The target was a K Homology domain-containing protein from Alphaproteobacteria.

Target sequence: MIPRENLRQGDRIRAYILDMREEVRGPQIFLSRASNDFMAKLFTQEVPEIYDGIIEIKAVAREPGSRAKISVLSRDTSIDPVGACVGLRGSRVQAVVGELQGEKIEIIPFVEDPVGFVVNALAPAEVAKVLMDEVANRMEVVVPDDQLSLAIGRRGQNVRLASQLTGWYIDILTEAEESEKRQEEIKTRSSRFIEALNIDDVIAHLLVAEGFVML

Starting minibinder sequence: MLSFIEEKENDDIKAEAFLWKDEKTGFWMIIIEVEFKEGLKELGKILTNNGDGTFQYARSIYAKNEEEAIEIAKKQLKKIFEKYVEKIKEYKKQ

Modelled complex:
């Protein structure tokens, strides 16, 4: 007999039923509660505006059983997509949380400006500034010292989810780390000027501080 | 995915390095966490300027393969560990 004989208890039967999406095939259908599509389906079920196509789910990023971010956009400017997904007193988002046994879900407003979207995706951390490198598809996000743990999260959970949600490479720096990085860049460029032009250290630092990087 | 790479530890602090590869994009992220040992949490709050007394580091990197990413992570772990060893040393001189 297949392993399902031991699943006559309600909890195990419920888990197999939750794995039965329309597109899944085969007798070894496993619980796919961990998939991003499962969360999107739960929100579609709970939020009529999503089912009706008024609100679009732009992306989902999950660490199943722990934390998730979902970005949403309304095609109707009179509808707050985050509010619709949260529901009255949080009733809609809490229904999804309950189905996922307490997974923490953050609903992120999608915006076209990638800097704004990354800042939103790093919630609940406060961001001081962002330096975007569009060529490298990278953002350096500077946060106050006391926001560093929130921005990164334990084992990088928050920044990893934000990166997955937005598709950007994200570096998190404090203001002190940014200053240290800038000083190291000055030293490196000054050393190149000293070696290439045979000038003293003070002159090389002045050239780097004025933005000269040619060599 | 998320892999533990290495830890460094002395009587005062423990530092751990993790490497994360986003399977969708293929880029790498180095994550380092520094934690102050039992009895030193107030010192940790001072030296990290952080209410939970820990330091965290997250940087995305380019690497040709996992071996290169691991080497970058280990070098950065050493740098950060030594930075906090020196911070503790300087504080104790006061």
């Amino acid at each position: 007999m297949i392993p399902r004989e031991n699943l006559r208890q309600g909890d195990r039967i419920r888990a197999y039923i939750l794995d039965m999406r329309e597109e899944v095939r085969g007798p070894q259908i496993f619980l796919s509660r961990a998939s991003n599509d499962f969360m999107a389906k739960l929100f579609t079920q709970e939020v009529p505006e999503i089912y009706d196509g008024i609100i679009e789910i732009k992306a989902v990023a999950r660490e199943p059983g722990s934390r998730a971010k979902i970005s949403v956009l309304s095609r109707d400017t009179s509808i707050d997509p985050v509010g619709a997904c949260v529901g009255l007193r949080g009733s809609r988002v809490q229904a999804v949380v309950g189905e996922l046994q307490g997974e923490k879900i953050e609903i992120i407003p999608f915006v076209e400006d990638p800097v704004g979207f990354v800042v939103n995706a790093l919630a609940p951390a406060e961001v001081a500034k962002v330096l975007m490198d569009e060529v490298a598809n990278r953002m350096e996000v500077v946060v106050p010292d006391d926001q560093l743990s929130l921005a990164i999260g334990r084992r990088g959970q928050n920044v990893r989810l934000a990166s997955q949600l937005t598709g950007w490479y994200i570096d998190i720096l404090t203001e002190a780390e940014e200053s240290e990085k800038r000083q190291e860049e000055i030293k490196t460029r000054s050393s190149r000027f000293i070696e290439a032009l045979n000038i003293d250290d003070v002159i090389a630092h002045l050239l780097v501080a004025e933005g000269f990087v040619m060599l | 995915m998320l892999s533990f790479i290495e830890e460094k530890e002395n009587d005062d602090i423990k530092a751990e390095a993790f490497l994360w590869k986003d399977e969708k994009t293929g880029f790498w992220m180095i994550i380092i966490e520094v934690e102050f040992k039992e009895g030193l949490k107030e010192l940790g709050k001072i030296l990290t300027n952080n209410g939970d007394g820990t330091f965290q580091y997250a940087r995305s990197i380019y690497a040709k393969n996992e071996e290169e990413a691991i080497e970058i992570a280990k070098k950065q772990l050493k740098k950060i560990f030594e930075k906090y060893v020196e911070k503790i040393k300087e504080y104790k001189k006061q």

All structures and binding outcomes described here were predicted by computation, and none came from an assay.

The first step applied L40->P + Q56->E to the starting binder, which served as the reference. L40 lay in a loop without steady contact with the target. Q56, on strand 4, lay against target S149 and I152 and hydrogen-bonded to S149 and the backbone of G153. With this pair included, the binder was predicted to fall far short of the reference. No reliable bound arrangement emerged. Glutamate lacks the hydrogen-bond donor of glutamine's amide, and proline could have strained the loop, so either substitution might have been responsible.

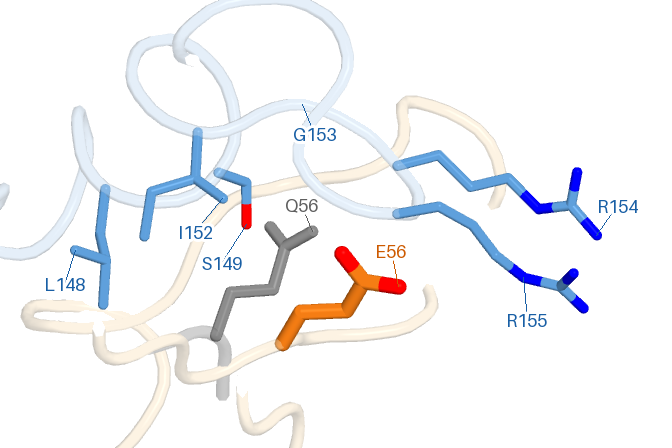
Q56->E overlaid on the reference pose near target S149, I152 and G153, with the old side chain in gray, the new one in orange and target residues in blue. These views use one predicted model apiece and draw its polar contacts as dashes; the text follows the consensus of the predictions, so the two can differ.

The next step was E33->D, on binder strand 3. The glutamate had rested against target R155 and hydrogen-bonded to its backbone. The modelled complex was weaker than that of the reference, and the variant could not be placed on the target with confidence. Aspartate keeps the charge but is one methylene shorter, which suggested that the carboxylate needed its full reach to meet this target loop.

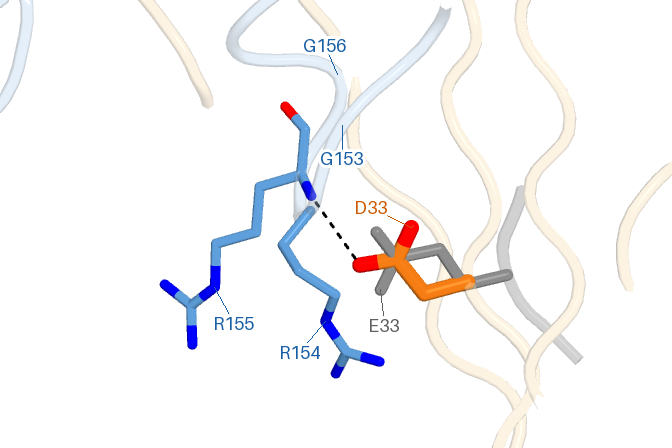
E33->D beside the target loop from G153 to G156, including R155.

R59->N altered the middle of binder strand 4. The arginine had lain along target D171 and L173, hydrogen-bonded to the backbone of I172 and formed a salt bridge with E177. This variant was predicted to bind far less tightly than the reference, and its position on the target was uncertain. Short, neutral asparagine probably could neither cover the same stretch of target strand nor pair with the glutamate beyond it.

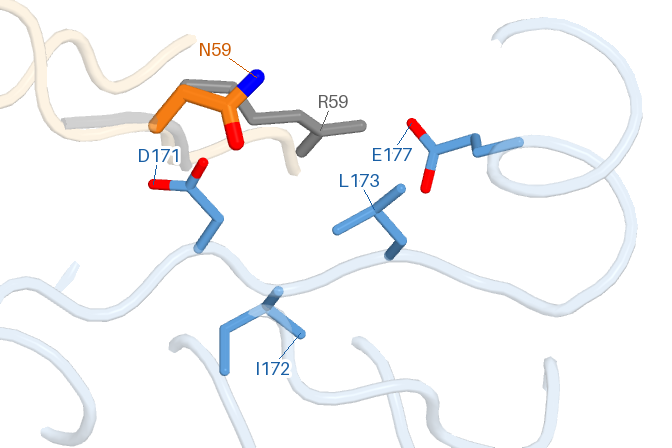
R59->N overlaid on the reference pose, with target D171, I172, L173 and E177.

W20->R + I31->D changed neighbouring strands of the binder. W20, on strand 2, had pressed against target R160 and Q164, while I31, on strand 3, touched R155, G156 and R160. Carrying both substitutions, the binder was expected to perform far below the reference. The model found no dependable way to dock it. Two hydrophobic side chains had become charged, one of them positive and near target R160. Lost packing and repulsion were both plausible, though the step could not separate the two substitutions.

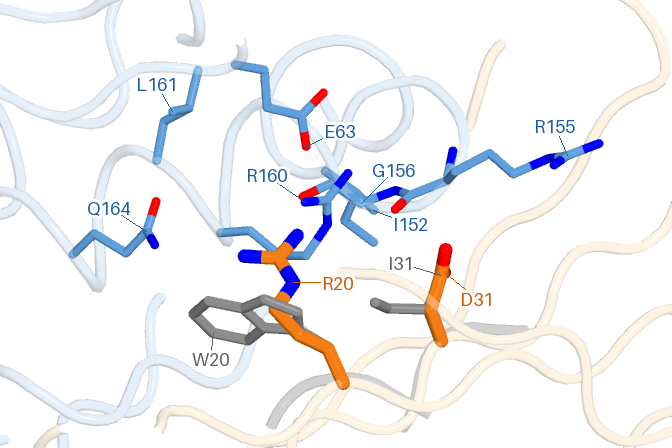
W20->R + I31->D overlaid on the reference pose, facing target R155, G156, R160 and Q164.

The following step combined F27->W + R59->K. Binder F27, on strand 3, had leaned on target Y169, and R59 held the stretch from D171 to L173 along with E177. The computed complex was far weaker than the reference complex, with no well-defined binding geometry. Lysine preserves the positive charge but lacks the flat guanidinium group that lets arginine donate hydrogen bonds in several directions. That may have mattered, although the bulkier tryptophan could also have contributed.

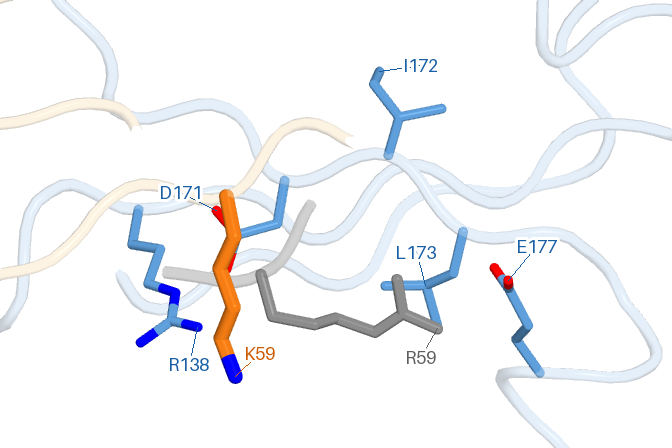
R59->K among target D171, I172, L173 and E177.

R59->W then put an aromatic ring in place of the binder arginine that spanned target D171, I172, L173 and E177. Predicted binding was far poorer than for the reference, and again no trustworthy placement resulted. Tryptophan offers ample surface but no salt bridge. Size alone evidently could not stand in for a flexible, positively charged side chain beside these target acids.

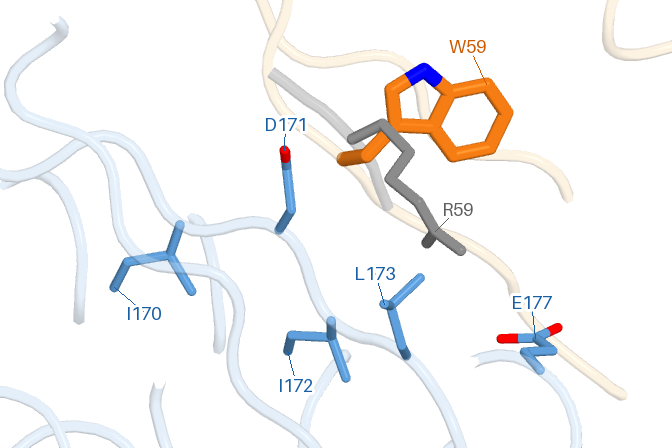
R59->W next to target residues I170 to L173 and E177.

F27->T exchanged the binder ring that rested on target Y169 for a small polar side chain. With it, the binder was predicted to bind probably less well than the reference, though the result left some doubt. T27 still touched Y169, and binder Y62 came into contact with the same tyrosine. Threonine presumably covered less of the ring, and the added contact did not appear to make up the difference.

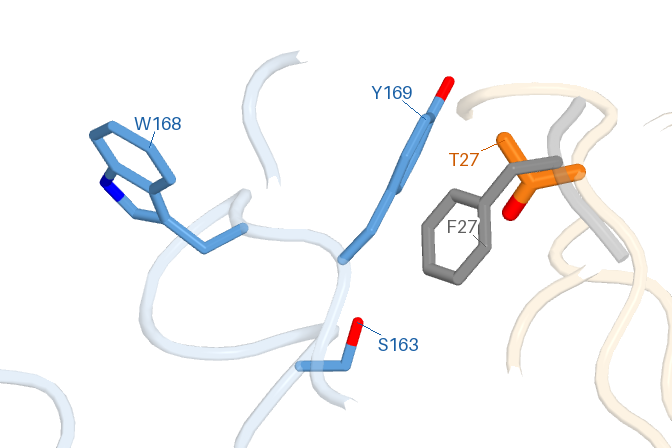
F27->T near target S163, W168 and Y169.

Q56->Y replaced the binder glutamine that packed against target S149 and I152 and hydrogen-bonded to S149 and the G153 backbone. The modelled complex was tighter than that of the reference, and the variant became the new reference. Y56 lay across S149, I152 and G153 without making the glutamine's hydrogen bonds, and binder D52 also lost its bond to S149. A broad ring seemed to suit this patch better. Glycine leaves the backbone open to a flat side chain, and the adjacent isoleucine supplies nonpolar surface.

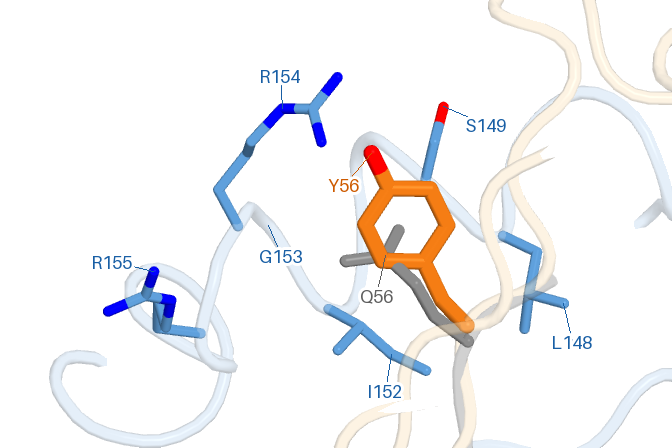
Q56->Y beside target S149, I152 and G153.

The next step introduced R59->I + S60->W on binder strand 4. R59 still contacted target D171 to L173 and E177, and S60 hydrogen-bonded to D171 through both backbone and side chain. The variant's predicted affinity fell far below that of the reference, and no convincing complex was obtained. Losing the arginine could have been enough, judging from the earlier single substitutions. Tryptophan might also have crowded the closely paired strands, but its share remained unknown.

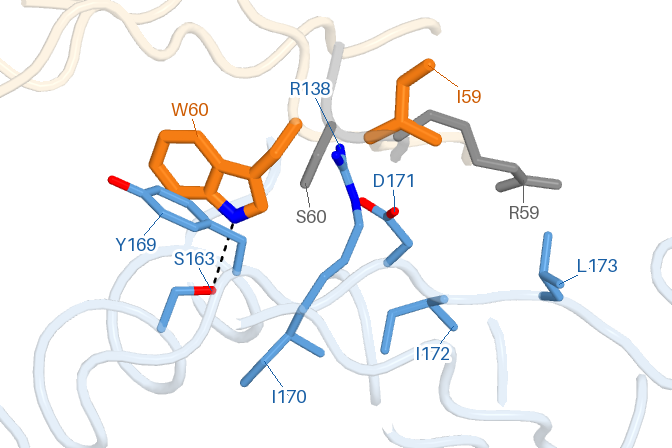
R59->I + S60->W along target Y169 to L173, with R138 nearby.

L2->V shortened a side chain on binder strand 1 that, in this reference, touched target R155 and R160. With valine there, the binder was expected to underperform the reference. V2 kept the contact with R160 but no longer reached R155. The long stems of arginines can serve as packing surfaces, and leucine's extra carbon apparently let it make use of both.

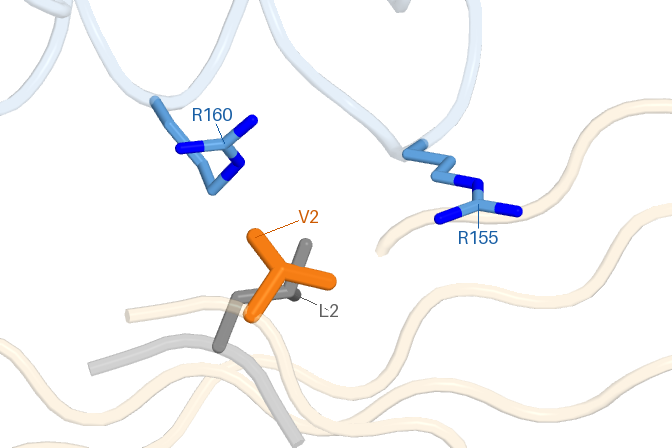
L2->V with target R155 and R160.

D22->F changed a binder loop residue that had made no lasting contact with the target. The computed complex bound more tightly than the reference, and this substitution was carried forward alongside Y56. F22 settled against target S163 and Y169. Elsewhere, binder F55 picked up contact with target E177, and binder Y56 with target L148. The likeliest explanation was that the ring extended the interface, covering surface beside Y169 that the small, charged aspartate had left unused.

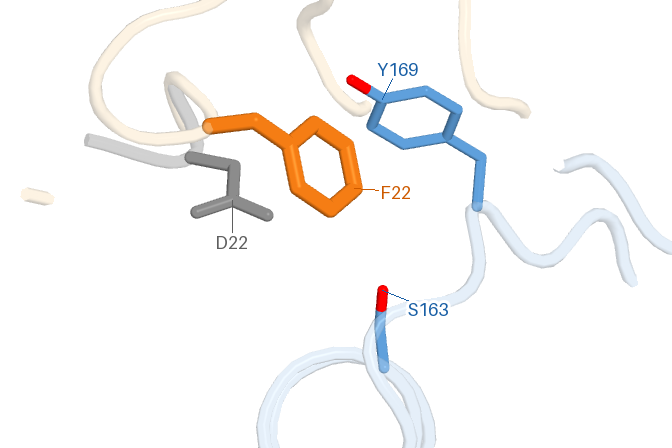
D22->F near target S163 and Y169.

F18->P + F55->H replaced two binder phenylalanines. F18, on strand 2, had rested on target R155, and F55, on strand 4, on L148 and E177. This variant was predicted to hold the target less tightly than the reference. Both new residues only grazed those partners. Binder L2 also lost target R155 and R160, and binder W20 lost target Q164. Proline lacks a backbone NH and may have distorted the sheet carrying those residues, while histidine offered a smaller, more polar ring. The loss could not be assigned to either alone.

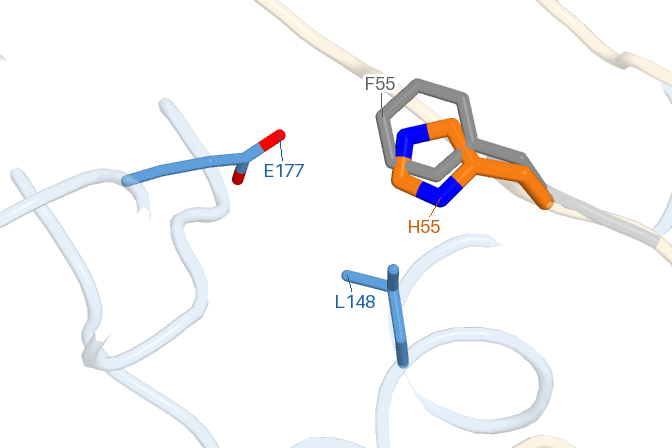
F55->H beside target L148 and E177.

Another step made F27->M + F55->Y, at the binder positions that touched target Y169 and target L148 and E177, respectively. With both included, the binder was predicted to outbind the reference, and it became the reference in turn. M27 maintained the packing on Y169. Y55 kept both of the phenylalanine's partners and added a hydrogen bond to E177, although binder Y56 no longer touched L148. A hydroxyl suits a ring lying next to a carboxylate, and flexible methionine may have fitted well beside binder F22. Neither was tested alone, so the gain belonged to the pair.

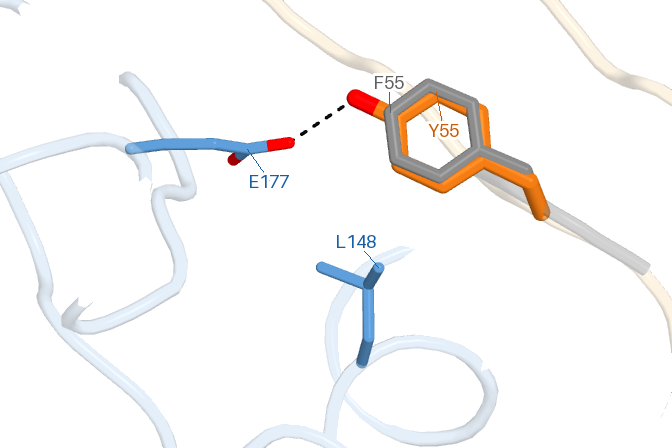
F55->Y beside target L148 and E177.

G51->P changed a binder loop glycine that had no consistent contact with the target. The modelled complex was about as tight as the reference complex, and the substitution was not kept. P51 merely brushed target D146 and S149. The loop appeared to accept a more rigid residue, but proline offered little to this polar margin of the site.

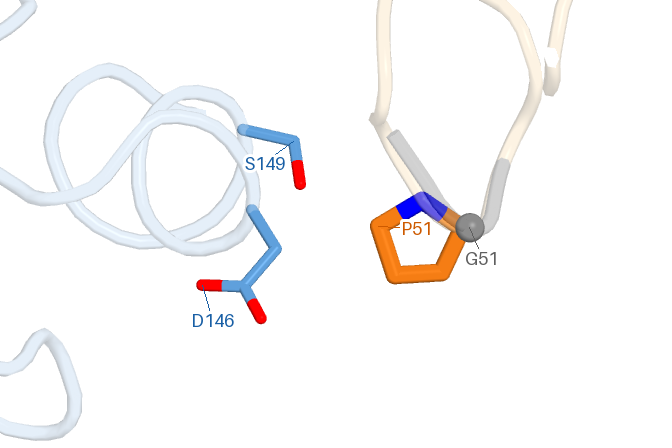
G51->P near target D146 and S149.

I31->D was then made on its own, removing the binder isoleucine that sat against target R155, G156 and R160. The variant was predicted to bind less tightly than the reference. D31 still touched R155 and formed a hydrogen bond to the G156 backbone, but it lost R160. Binder L2 and W20 lost target R160 and Q164, respectively, and binder S60 gave up its bond to the target I170 backbone. An acid might seem a natural partner for two arginines, yet no salt bridge formed. The position apparently served better as part of a hydrophobic cluster against their stems.

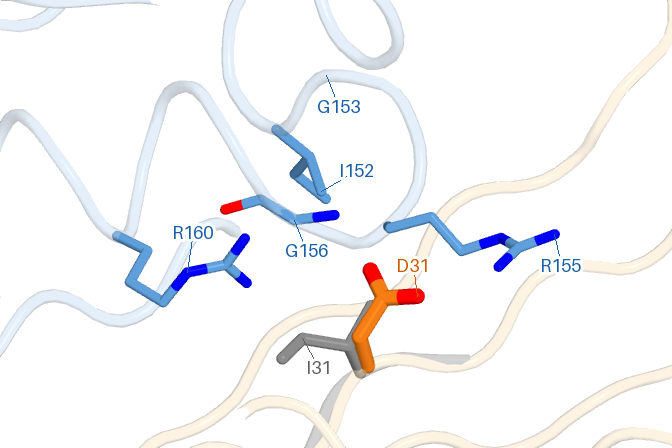
I31->D facing target R155, G156 and R160.

M29->V + R59->A shortened two binder side chains. M29, on strand 3, had reached target V159 and R160, and R59 lay along D171 to L173 with its salt bridge to E177. With these substitutions the binder was expected to trail the reference by a wide margin, and its bound orientation was unresolved. Alanine removed nearly all of the arginine side chain, a likely sufficient cause, so the step said little about valine at position 29.

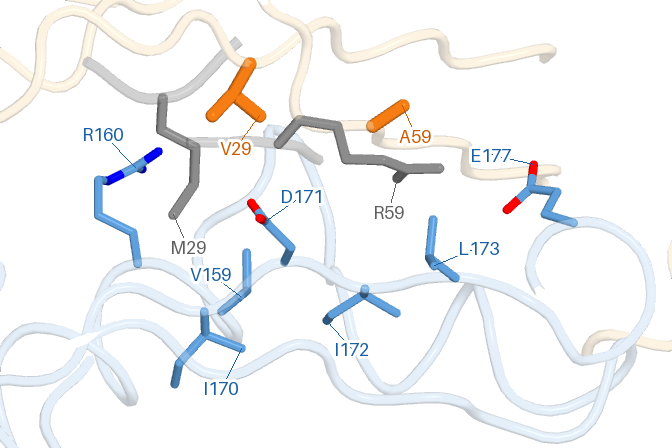
M29->V + R59->A with target V159, R160, D171 to L173 and E177.

F18->W + R59->E enlarged the binder ring on target R155 and reversed the charge of the binder residue paired with target E177. The computed complex was far weaker than that of the reference. W18 still rested on R155, whereas E59 made only a glancing contact with D171 and kept none of the arginine's other interactions. Repulsion from target D171 and E177 was the probable cause, though the effect of the tryptophan was not isolated.

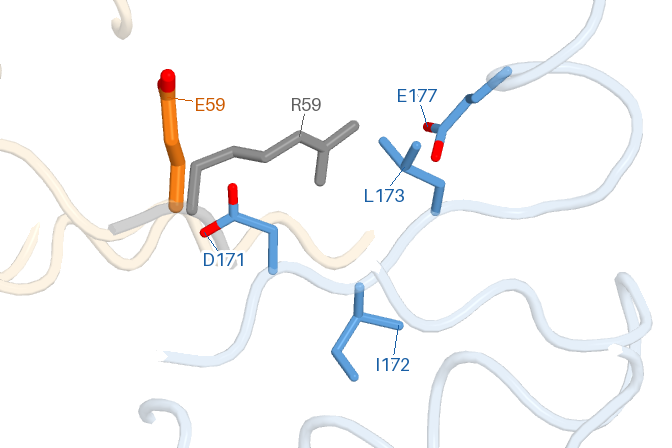
R59->E among target D171, I172, L173 and E177.

S60->N changed the binder serine whose backbone hydrogen-bonded to target R138 and D171, and which also bonded to the backbone of I170. The variant was predicted to bind about as tightly as the reference, which therefore stayed in place. N60 preserved those bonds and added a side-chain bond to D171. Much of the recognition here ran through the backbone, and the extra bond may have done little more than replace one with water.

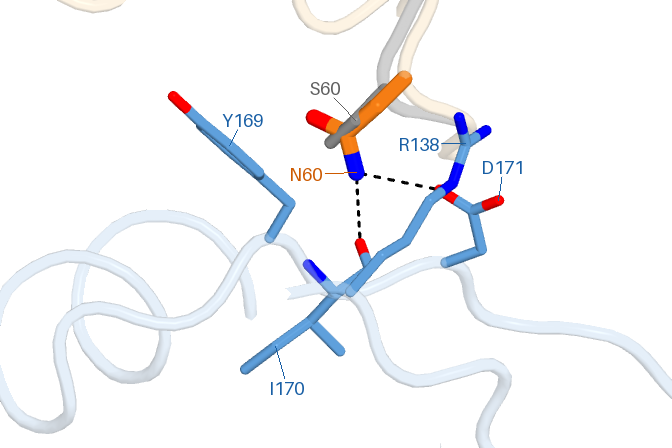
S60->N with target R138, Y169, I170 and D171.

The best design overall carried D22->F + F27->M + F55->Y + Q56->Y. It was predicted to bind far better than the starting design, and its interface was modelled with confidence.

Final sequence: MLSFIEEKENDDIKAEAFLWKFEKTGMWMIIIEVEFKEGLKELGKILTNNGDGTYYYARSIYAKNEEEAIEIAKKQLKKIFEKYVEKIKEYKKQ

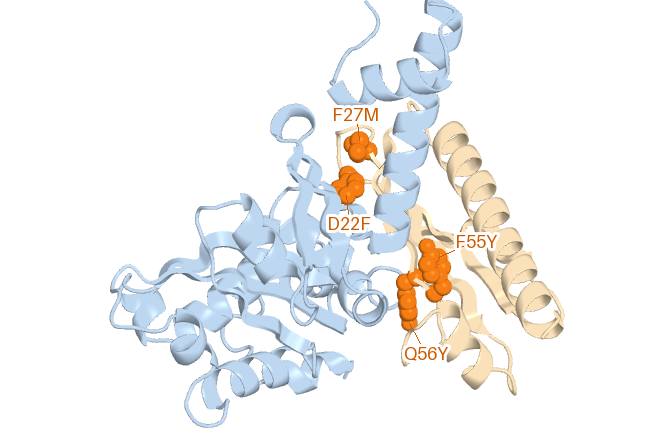
The final complex, with the target in pale blue, the binder in pale orange and the side chains that differ from the start as orange spheres.

Taken together, the predictions favored a binder whose strand 4 paired with the target strand around I170 to I172, through the backbones of binder A58 and S60. Serine and asparagine served about equally at position 60. Arginine at binder position 59 appeared central, joining packing and hydrogen bonding along that strand to a salt bridge with target E177. Every variant lacking it was predicted to bind far worse, including the one with lysine, although only asparagine and tryptophan were tested alone.

Around this strand, the models favored broad, largely nonpolar side chains on the binder: tyrosine at 56 over target S149, I152 and G153, and phenylalanine at 22 against target S163 and Y169. Methionine at 27, on target Y169, and tyrosine at 55, bonded to target E177, were favored as a pair. Target R155 and R160 were best met by the hydrophobic group of binder L2, F18, W20, M29 and I31, with a full-length glutamate at 33 reaching the R155 backbone. The predictions argued against replacing R59, shortening L2 or E33, putting an acid at 31 and, less firmly, putting threonine at 27.